# Substitutions in a nanobody against a CAP domain-containing protein

The target was a CAP domain-containing protein from Actinomycetes.

Target sequence: MAELVNHARAEAGCPALRIDERLANAAQRHSADMAERNYFSHTSPDGASFVDRARAAGYPRPGGENIAKGQRSAEQVMESWMQSSGHRANILNCRFTALGMGLDTRGWVWTQVFGR

Starting nanobody, numbered sequentially along the chain: QVQLVESGGGSVQAGGSLRLSCAASGRTSSLLSMAWFRQAPGKERENVAVIDLEDGDTYYAESVKGRFTISRDNAKNTVYLQMNSLKPEDTAVYYCAASDRVFPGPPPADEFDYWGQGTQVTVSS

Predicted complex (target, then binder):
């Protein structure tokens, strides 16, 4: 996943993202929560946003989030996100420096969180 | 829930100035960006200015660069739009908007989740 994202960013003239473990933890927990509580949303049933989740994981400056459901490979997810203007805007946001990924296969729920 | 309340609109002669305020209340801690949009009669709502609430970075529509300044007071959860050298074409309803995202430039209206009621600005020649 990170290689696909950083390839697209290089073509757009953006700096490469580094993998951040704190963002990855936040992303993984959101994917698991969506699968466990059977919802698909940037906002958890408790009202928490991706900003709240990333900060709780110790990352101070989150900037964006993409989610997807049903794709079975990183290539499929990336293709879907790049075809959507909102998702693509996050991937190609040159202000971001960090990335975390999460996946829960109980519903194939993908979460991608970006940081500054 | 986030609530946004604009104030400071009114009528002014061309060349004059106005300062708009937007106070945010509710669950404001997750907000990362605030913006001003405007909508003139018969036109689509357009971005005027955006501010990153943490970095203070700003972006402006080309039509207002050098004349308008967006600023913030995080202690008051308030964003301002200082509008100088006003022209009749600046006449519009001005809307405050907020988002939990960071934008690389002026975003379209559909990228914002929270909106104020709008305040009328009228510039007469």
């Amino acid at each position: 996943m990170a290689e696909l994202v950083n390839h697209a960013r290089a073509e757009a003239g953006c700096p490469a993202l580094r993998i951040d473990e704190r963002l990855a933890n936040a992303a993984q927990r959101h994917s698991a929560d969506m699968a466990e509580r059977n919802y698909f949303s940037h906002t958890s049933p408790d009202g928490a946003s991706f900003v709240d989740r990333a900060r709780a994981a110790g990352y101070p400056r989150p900037g964006g989030e993409n989610i997807a459901k049903g794709q079975r490979s990183a290539e499929q997810v990336m293709e879907s996100w790049m075809q959507s203007s909102g998702h693509r805007a996050n991937i190609l946001n040159c202000r971001f420096t960090a990335l975390g990924m999460g996946l829960d296969t109980r519903g194939w729920v993908w979460t991608q969180v970006f940081g500054r | 829930q986030v609530q946004l309340v604009e104030s400071g609109g009114g009528s002014v002669q061309a060349g004059g100035s106005l300062r708009l305020s937007c106070a945010a209340s509710g669950r404001t801690s997750s907000l990362l960006s605030m913006a001003w949009f405007r909508q003139a009669p018969g036109k689509e709502r357009e971005n005027v200015a955006v501010i990153d609430l943490e970095d203070g970075d700003t972006y402006y529509a080309e039509s207002v660069k050098g004349r308008f300044t967006i600023s913030r007071d995080n202690a008051k959860n308030t964003v301002y739009l200082q509008m100088n050298s006003l022209k009749p074409e600046d006449t519009a309803v001005y809307y405050c908007a907020a988002s939990d995202r960071v934008f690389p430039g002026p975003p379209p209206a559909d990228e914002f989740d929270y909106w104020g009621q709008g305040t009328q600005v009228t510039v007469s020649s």

All structures and changes in binding described here were computed predictions, and none was confirmed by measurement.

1. Versus the starting nanobody, which served as the first working design, D52Q+D57Y was predicted to bind far worse. In CDR2, binder D52 had formed salt bridges with target R95 and R116, and binder D57 another with R95. The variant could not be placed on the target with confidence. Removing two negative charges beside these arginines was a likely cause, although the share of each was unknown.

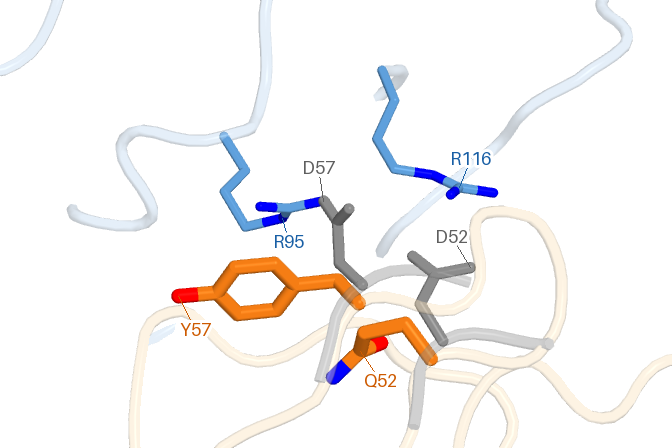
D52Q+D57Y is shown with the old side chains in gray, the new ones in orange, and target R95 and R116 in blue. The close-ups each come from a single predicted structure, whose polar contacts are dashed; the text counts only contacts that most of the models share.

2. D55Y+P104D against the working design: the predicted advantage went to the working design. Binder D55 in CDR2 had paired with target R61, R95 and R116, while P104 in CDR3 had rested against target N93. No dependable model of the new complex emerged. Tyrosine could not replace the charge of D55, which may explain the loss, but the proline substitution could also have contributed.

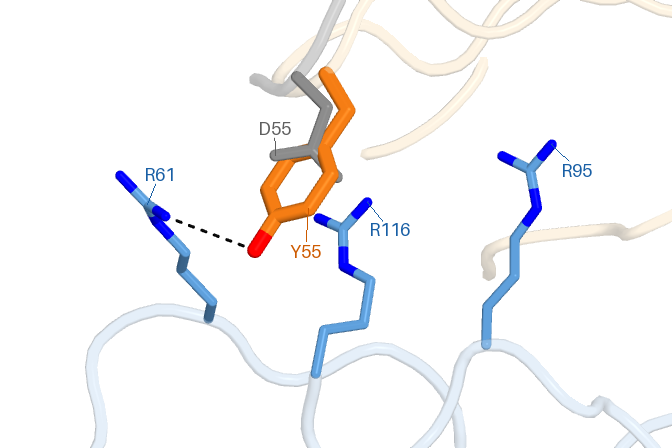
D55Y is shown with target R61, R95 and R116.

3. The predicted verdict on D100Q+V102I was a large loss. In CDR3, D100 had lain against target F50. Binder V102 had nestled among target G63, R95, F96 and R116, its backbone hydrogen-bonded to target N93 and to the backbone of G63. The variant's binding position was uncertain. Even one extra carbon might have crowded the site around V102, though the two substitutions were not separated.

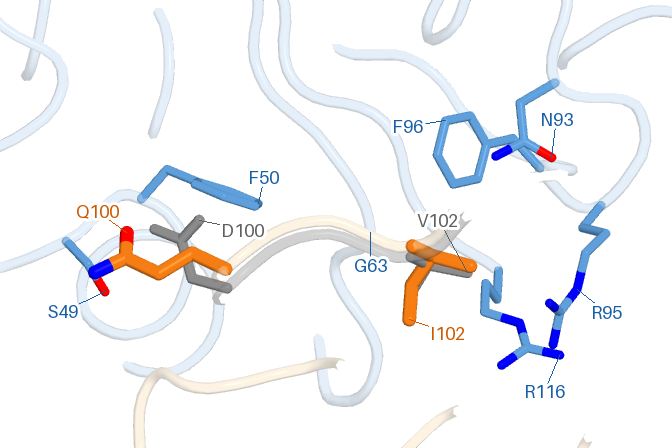
D100Q+V102I is shown with target F50, G63, N93, R95, F96 and R116.

4. With S29R+P106L installed, the nanobody was predicted to be a superior binder, and it became the working design. Position 29 in CDR1 kept its hydrogen bond to target R55, which used the binder's backbone and so did not require serine. The new arginine also brought a positive charge close to R55, normally an unfavorable arrangement. Position 106 in CDR3 made no lasting contact as either residue, so the contacts did not explain the gain.

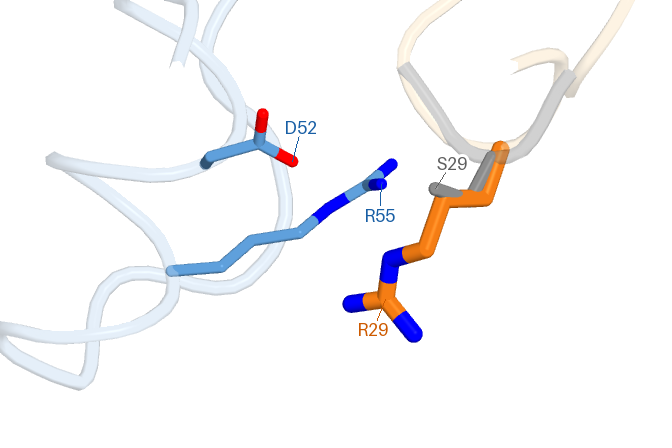
S29R is shown with target D52 and R55.

5. Compared with the working design, E54L+D100Y was computed to bind far worse. Binder E54 in CDR2 had formed salt bridges with target R55 and R116, and binder D100 had touched target F50. The variant had no reliable placement. Leucine offered the arginines no countercharge, a plausible reason for the loss, although the bulky tyrosine may have added to it.

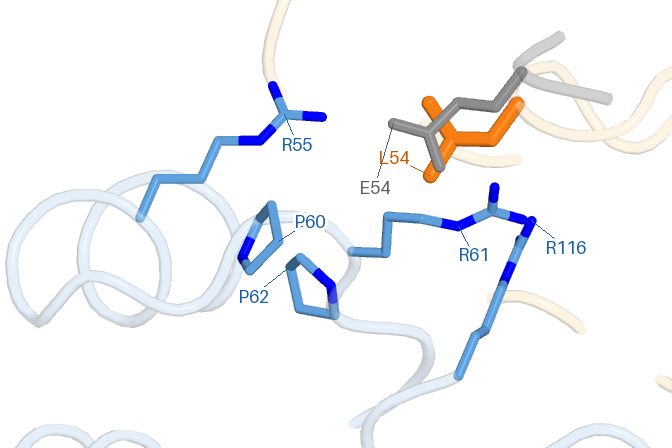
E54L is shown with target R55, P60, R61, P62 and R116.

6. Between D52L+F103S and the working design, the predicted advantage lay heavily with the working design. Binder D52 again lost the charge that had paired with target R95 and R116. F103 in CDR3 had hydrogen-bonded to R95 through its backbone. Serine could in principle do the same, but the modelled complex was too uncertain to tell. Both variants that neutralized binder D52 fared badly, suggesting that its charge mattered, though neither changed it alone.

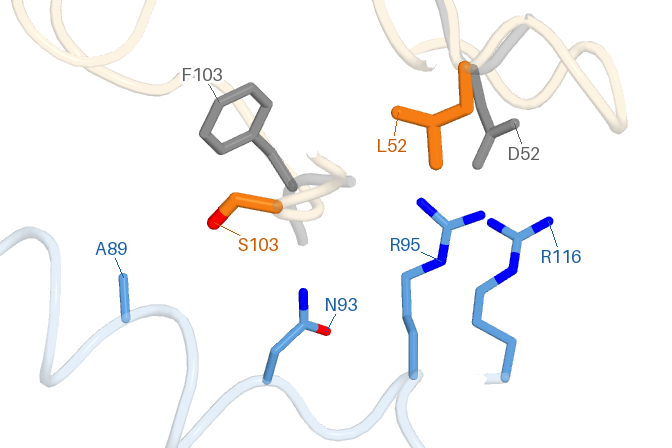
D52L+F103S is overlaid on the earlier design's pose, with target A89, N93, R95 and R116.

7. For D110E, the computed verdict was neutral, and the working design kept D110. This CDR3 position had no persistent contact with the target before or after. Lengthening the side chain while preserving its charge apparently made little difference there.

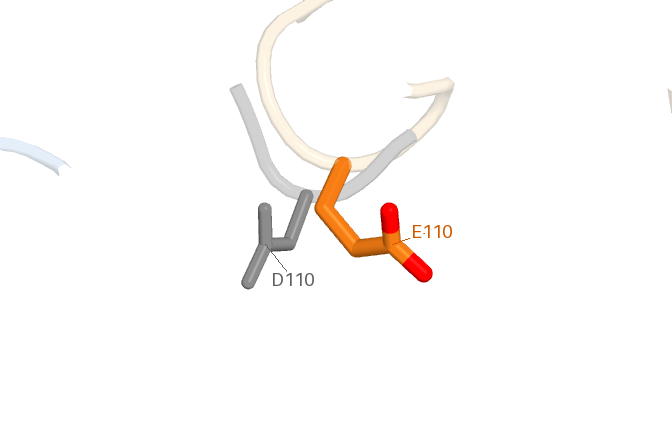
D110E is shown with no target residue near enough to draw.

8. Carrying L32R, the nanobody was expected to be a far inferior binder. L32 in CDR1 had packed against target V51 and G63, and with arginine no convincing binding arrangement was found. Because this substitution came alone, the loss could be assigned to it. A long, charged side chain was probably a poor match for a small nonpolar patch with target R55 and R61 nearby.

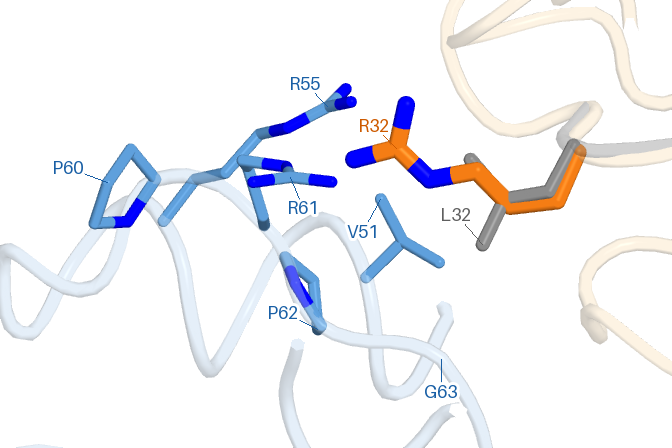
L32R is overlaid on the earlier design's pose, with target V51, R55, R61 and G63.

9. Versus the working design, E111D+D113E was predicted to bind better, and both CDR3 substitutions were carried forward. Binder E111 had only grazed target S85 and G86, and the shorter D111 just brushed G86. Position 113 made no sustained contact in either form. Both charges were preserved, and these marginal contacts offered no clear reason for the improvement.

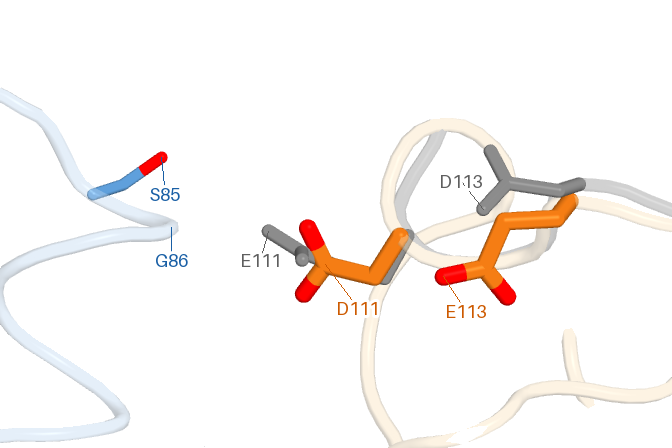
E111D+D113E is shown with target S85 and G86.

10. When D100Y+L106P was set against the working design, the computed advantage stayed with the working design. Binder Y100 touched target S49 as well as F50, while the restored proline at 106, like the leucine, had no regular partner. Elsewhere, binder S30 gained a hydrogen bond to target S49, binder D57 packed against target R95, and binder Y59 hydrogen-bonded to R95. The added contacts left the loss unexplained, showing that a busier interface need not be a better one.

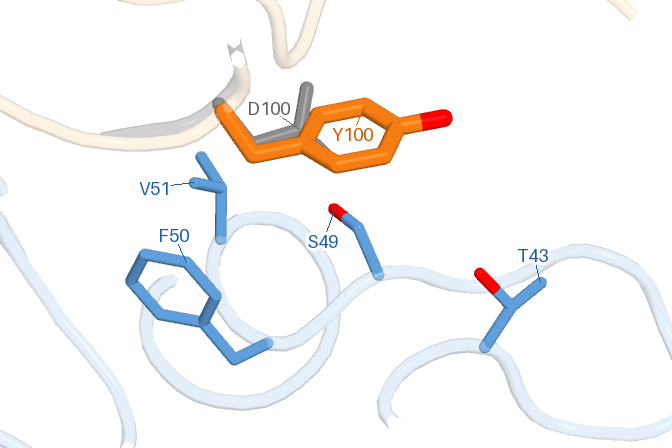
D100Y is shown with target T43, S49, F50 and V51.

11. R27Y+D100N was assessed as a predicted gain and became the working design. In CDR1, R27 had lain against target G47 and hydrogen-bonded to its backbone. Y27 instead packed against target D52 and hydrogen-bonded to it, a role suited to a ring bearing a hydroxyl. Binder N100 kept the contact with target F50, and a neutral residue of aspartate's size may have sat more comfortably beside that aromatic ring. Either substitution, or both, could have supplied the benefit.

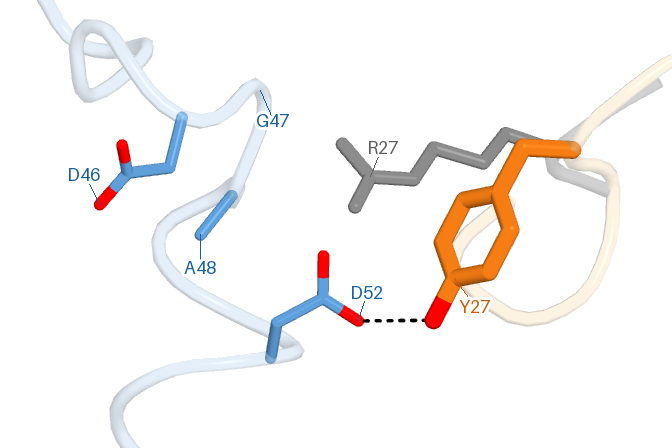
R27Y is shown with target D46, G47, A48 and D52.

12. With P104N in place, the nanobody was modelled as a superior binder, and the substitution was retained. The packing partner of this CDR3 position shifted from target N93 to target R95, which the CDR2 acids and binder V102 and F103 already engaged. Asparagine may have suited that polar neighborhood, or removing the proline ring may have let the loop settle differently. Aspartate had also removed the ring in variant 2, but the accompanying D55Y could have masked any benefit.

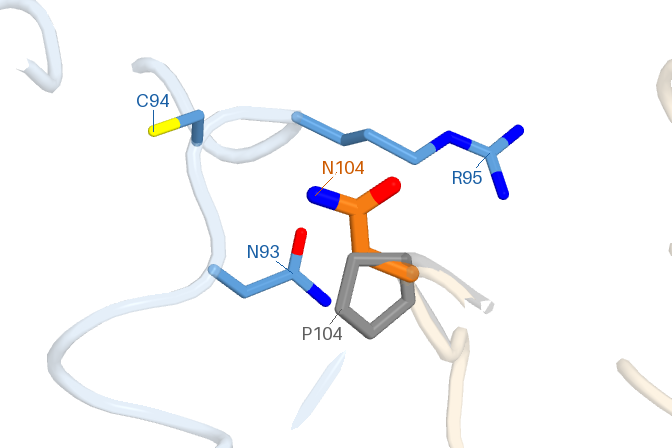
P104N is shown with target N93, C94 and R95.

13. Relative to the working design, L32F+R101Y was predicted to bind far worse. Binder L32 had rested on target V51, while R101 in CDR3 had hydrogen-bonded to target N90 and the backbone of target G86. The variant's contacts could not be established. Phenylalanine may have been too bulky despite being nonpolar, or tyrosine may have failed to reproduce the arginine's hydrogen bonds.

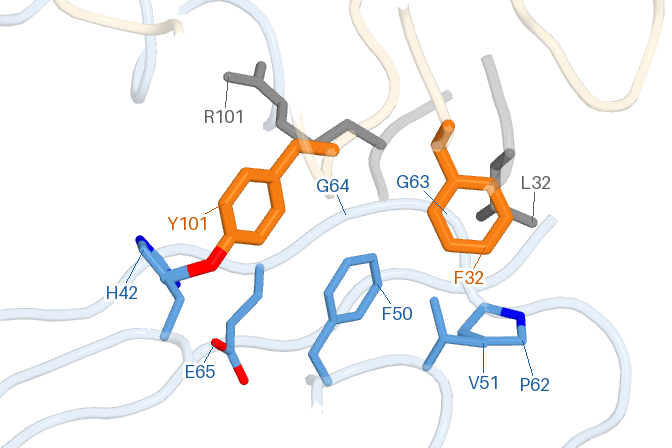
L32F+R101Y is shown with target H42, F50, V51, G63 and E65.

14. R29Y+V102W against the working design: the prediction strongly favored the working design. Binder R29 had bonded through its backbone to target R55, and V102 had occupied the site formed by target G63, R95, F96 and R116. No trustworthy pose was obtained. Tryptophan plausibly overfilled this site and disturbed the backbone hydrogen bonds. That reading agreed with the isoleucine in variant 3, although both enlargements came with a second substitution.

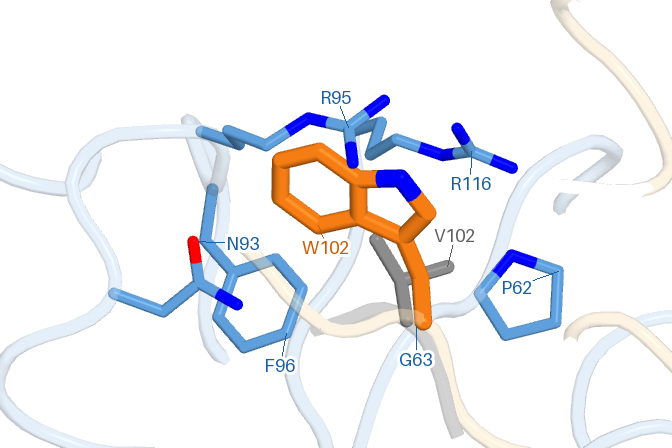
V102W is overlaid on the earlier design's pose, with target G63, N93, R95, F96 and R116.

15. The computed verdict on E54R was a large loss. In the working design, binder E54 had formed salt bridges with target R55, R61 and R116, whereas the variant could not be positioned reliably. Reversing the charge probably turned attraction into repulsion. This single substitution, together with the leucine in variant 5, pointed to a need for an acid at position 54.

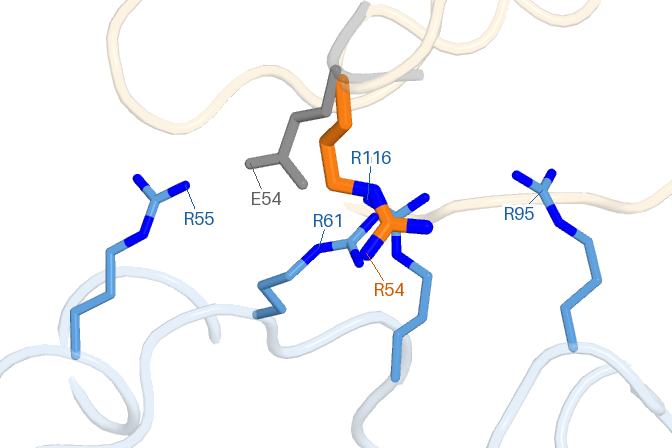
E54R is overlaid on the earlier design's pose, with target R55, R61, R95 and R116.

The best design overall was variant 12, which carried R27Y+S29R+D100N+P104N+P106L+E111D+D113E. It was predicted to bind far better than the starting nanobody, and its interface was modelled with confidence.

Final sequence: QVQLVESGGGSVQAGGSLRLSCAASGYTRSLLSMAWFRQAPGKERENVAVIDLEDGDTYYAESVKGRFTISRDNAKNTVYLQMNSLKPEDTAVYYCAASNRVFNGLPPADDFEYWGQGTQVTVSS

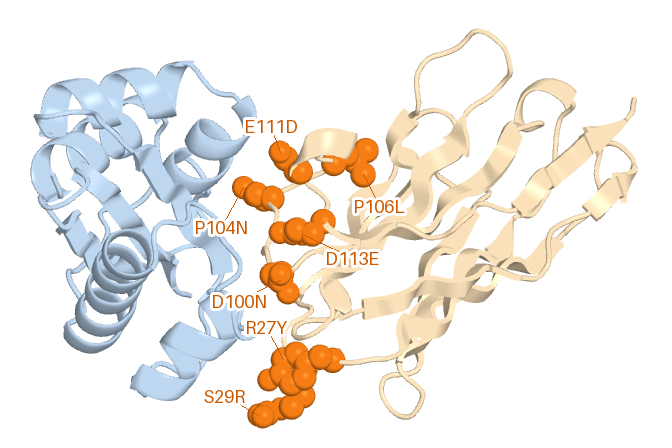
The whole final complex is shown with the target in pale blue, the binder in pale orange, and side chains that differ from the start as orange spheres.

The predictions favored a binder with an acidic CDR2, in which D52, E54, D55 and D57 met the cluster of target R55, R61, R95 and R116. They also favored modestly sized nonpolar side chains at two positions: L32 against target V51, and V102 hydrogen-bonded through its backbone to target G63 and N93. Further hydrogen bonds ran from binder S30 to target S49, from binder R101 to target G86 and N90, and from the backbones of binder R29 and F103 to target R55 and R95, respectively.

Around that core, the predictions preferred asparagine at 104 beside target R95, the only gain traced to a single substitution. Binder Y27 against target D52 and binder N100 against target F50 were favored as a pair, while S29R+P106L and E111D+D113E helped for reasons the contacts did not reveal. The changes to avoid were removing or reversing a negative charge in CDR2, placing arginine at 32 and, on the evidence of paired substitutions only, enlarging positions 32, 100 or 102 or exchanging R101 for tyrosine.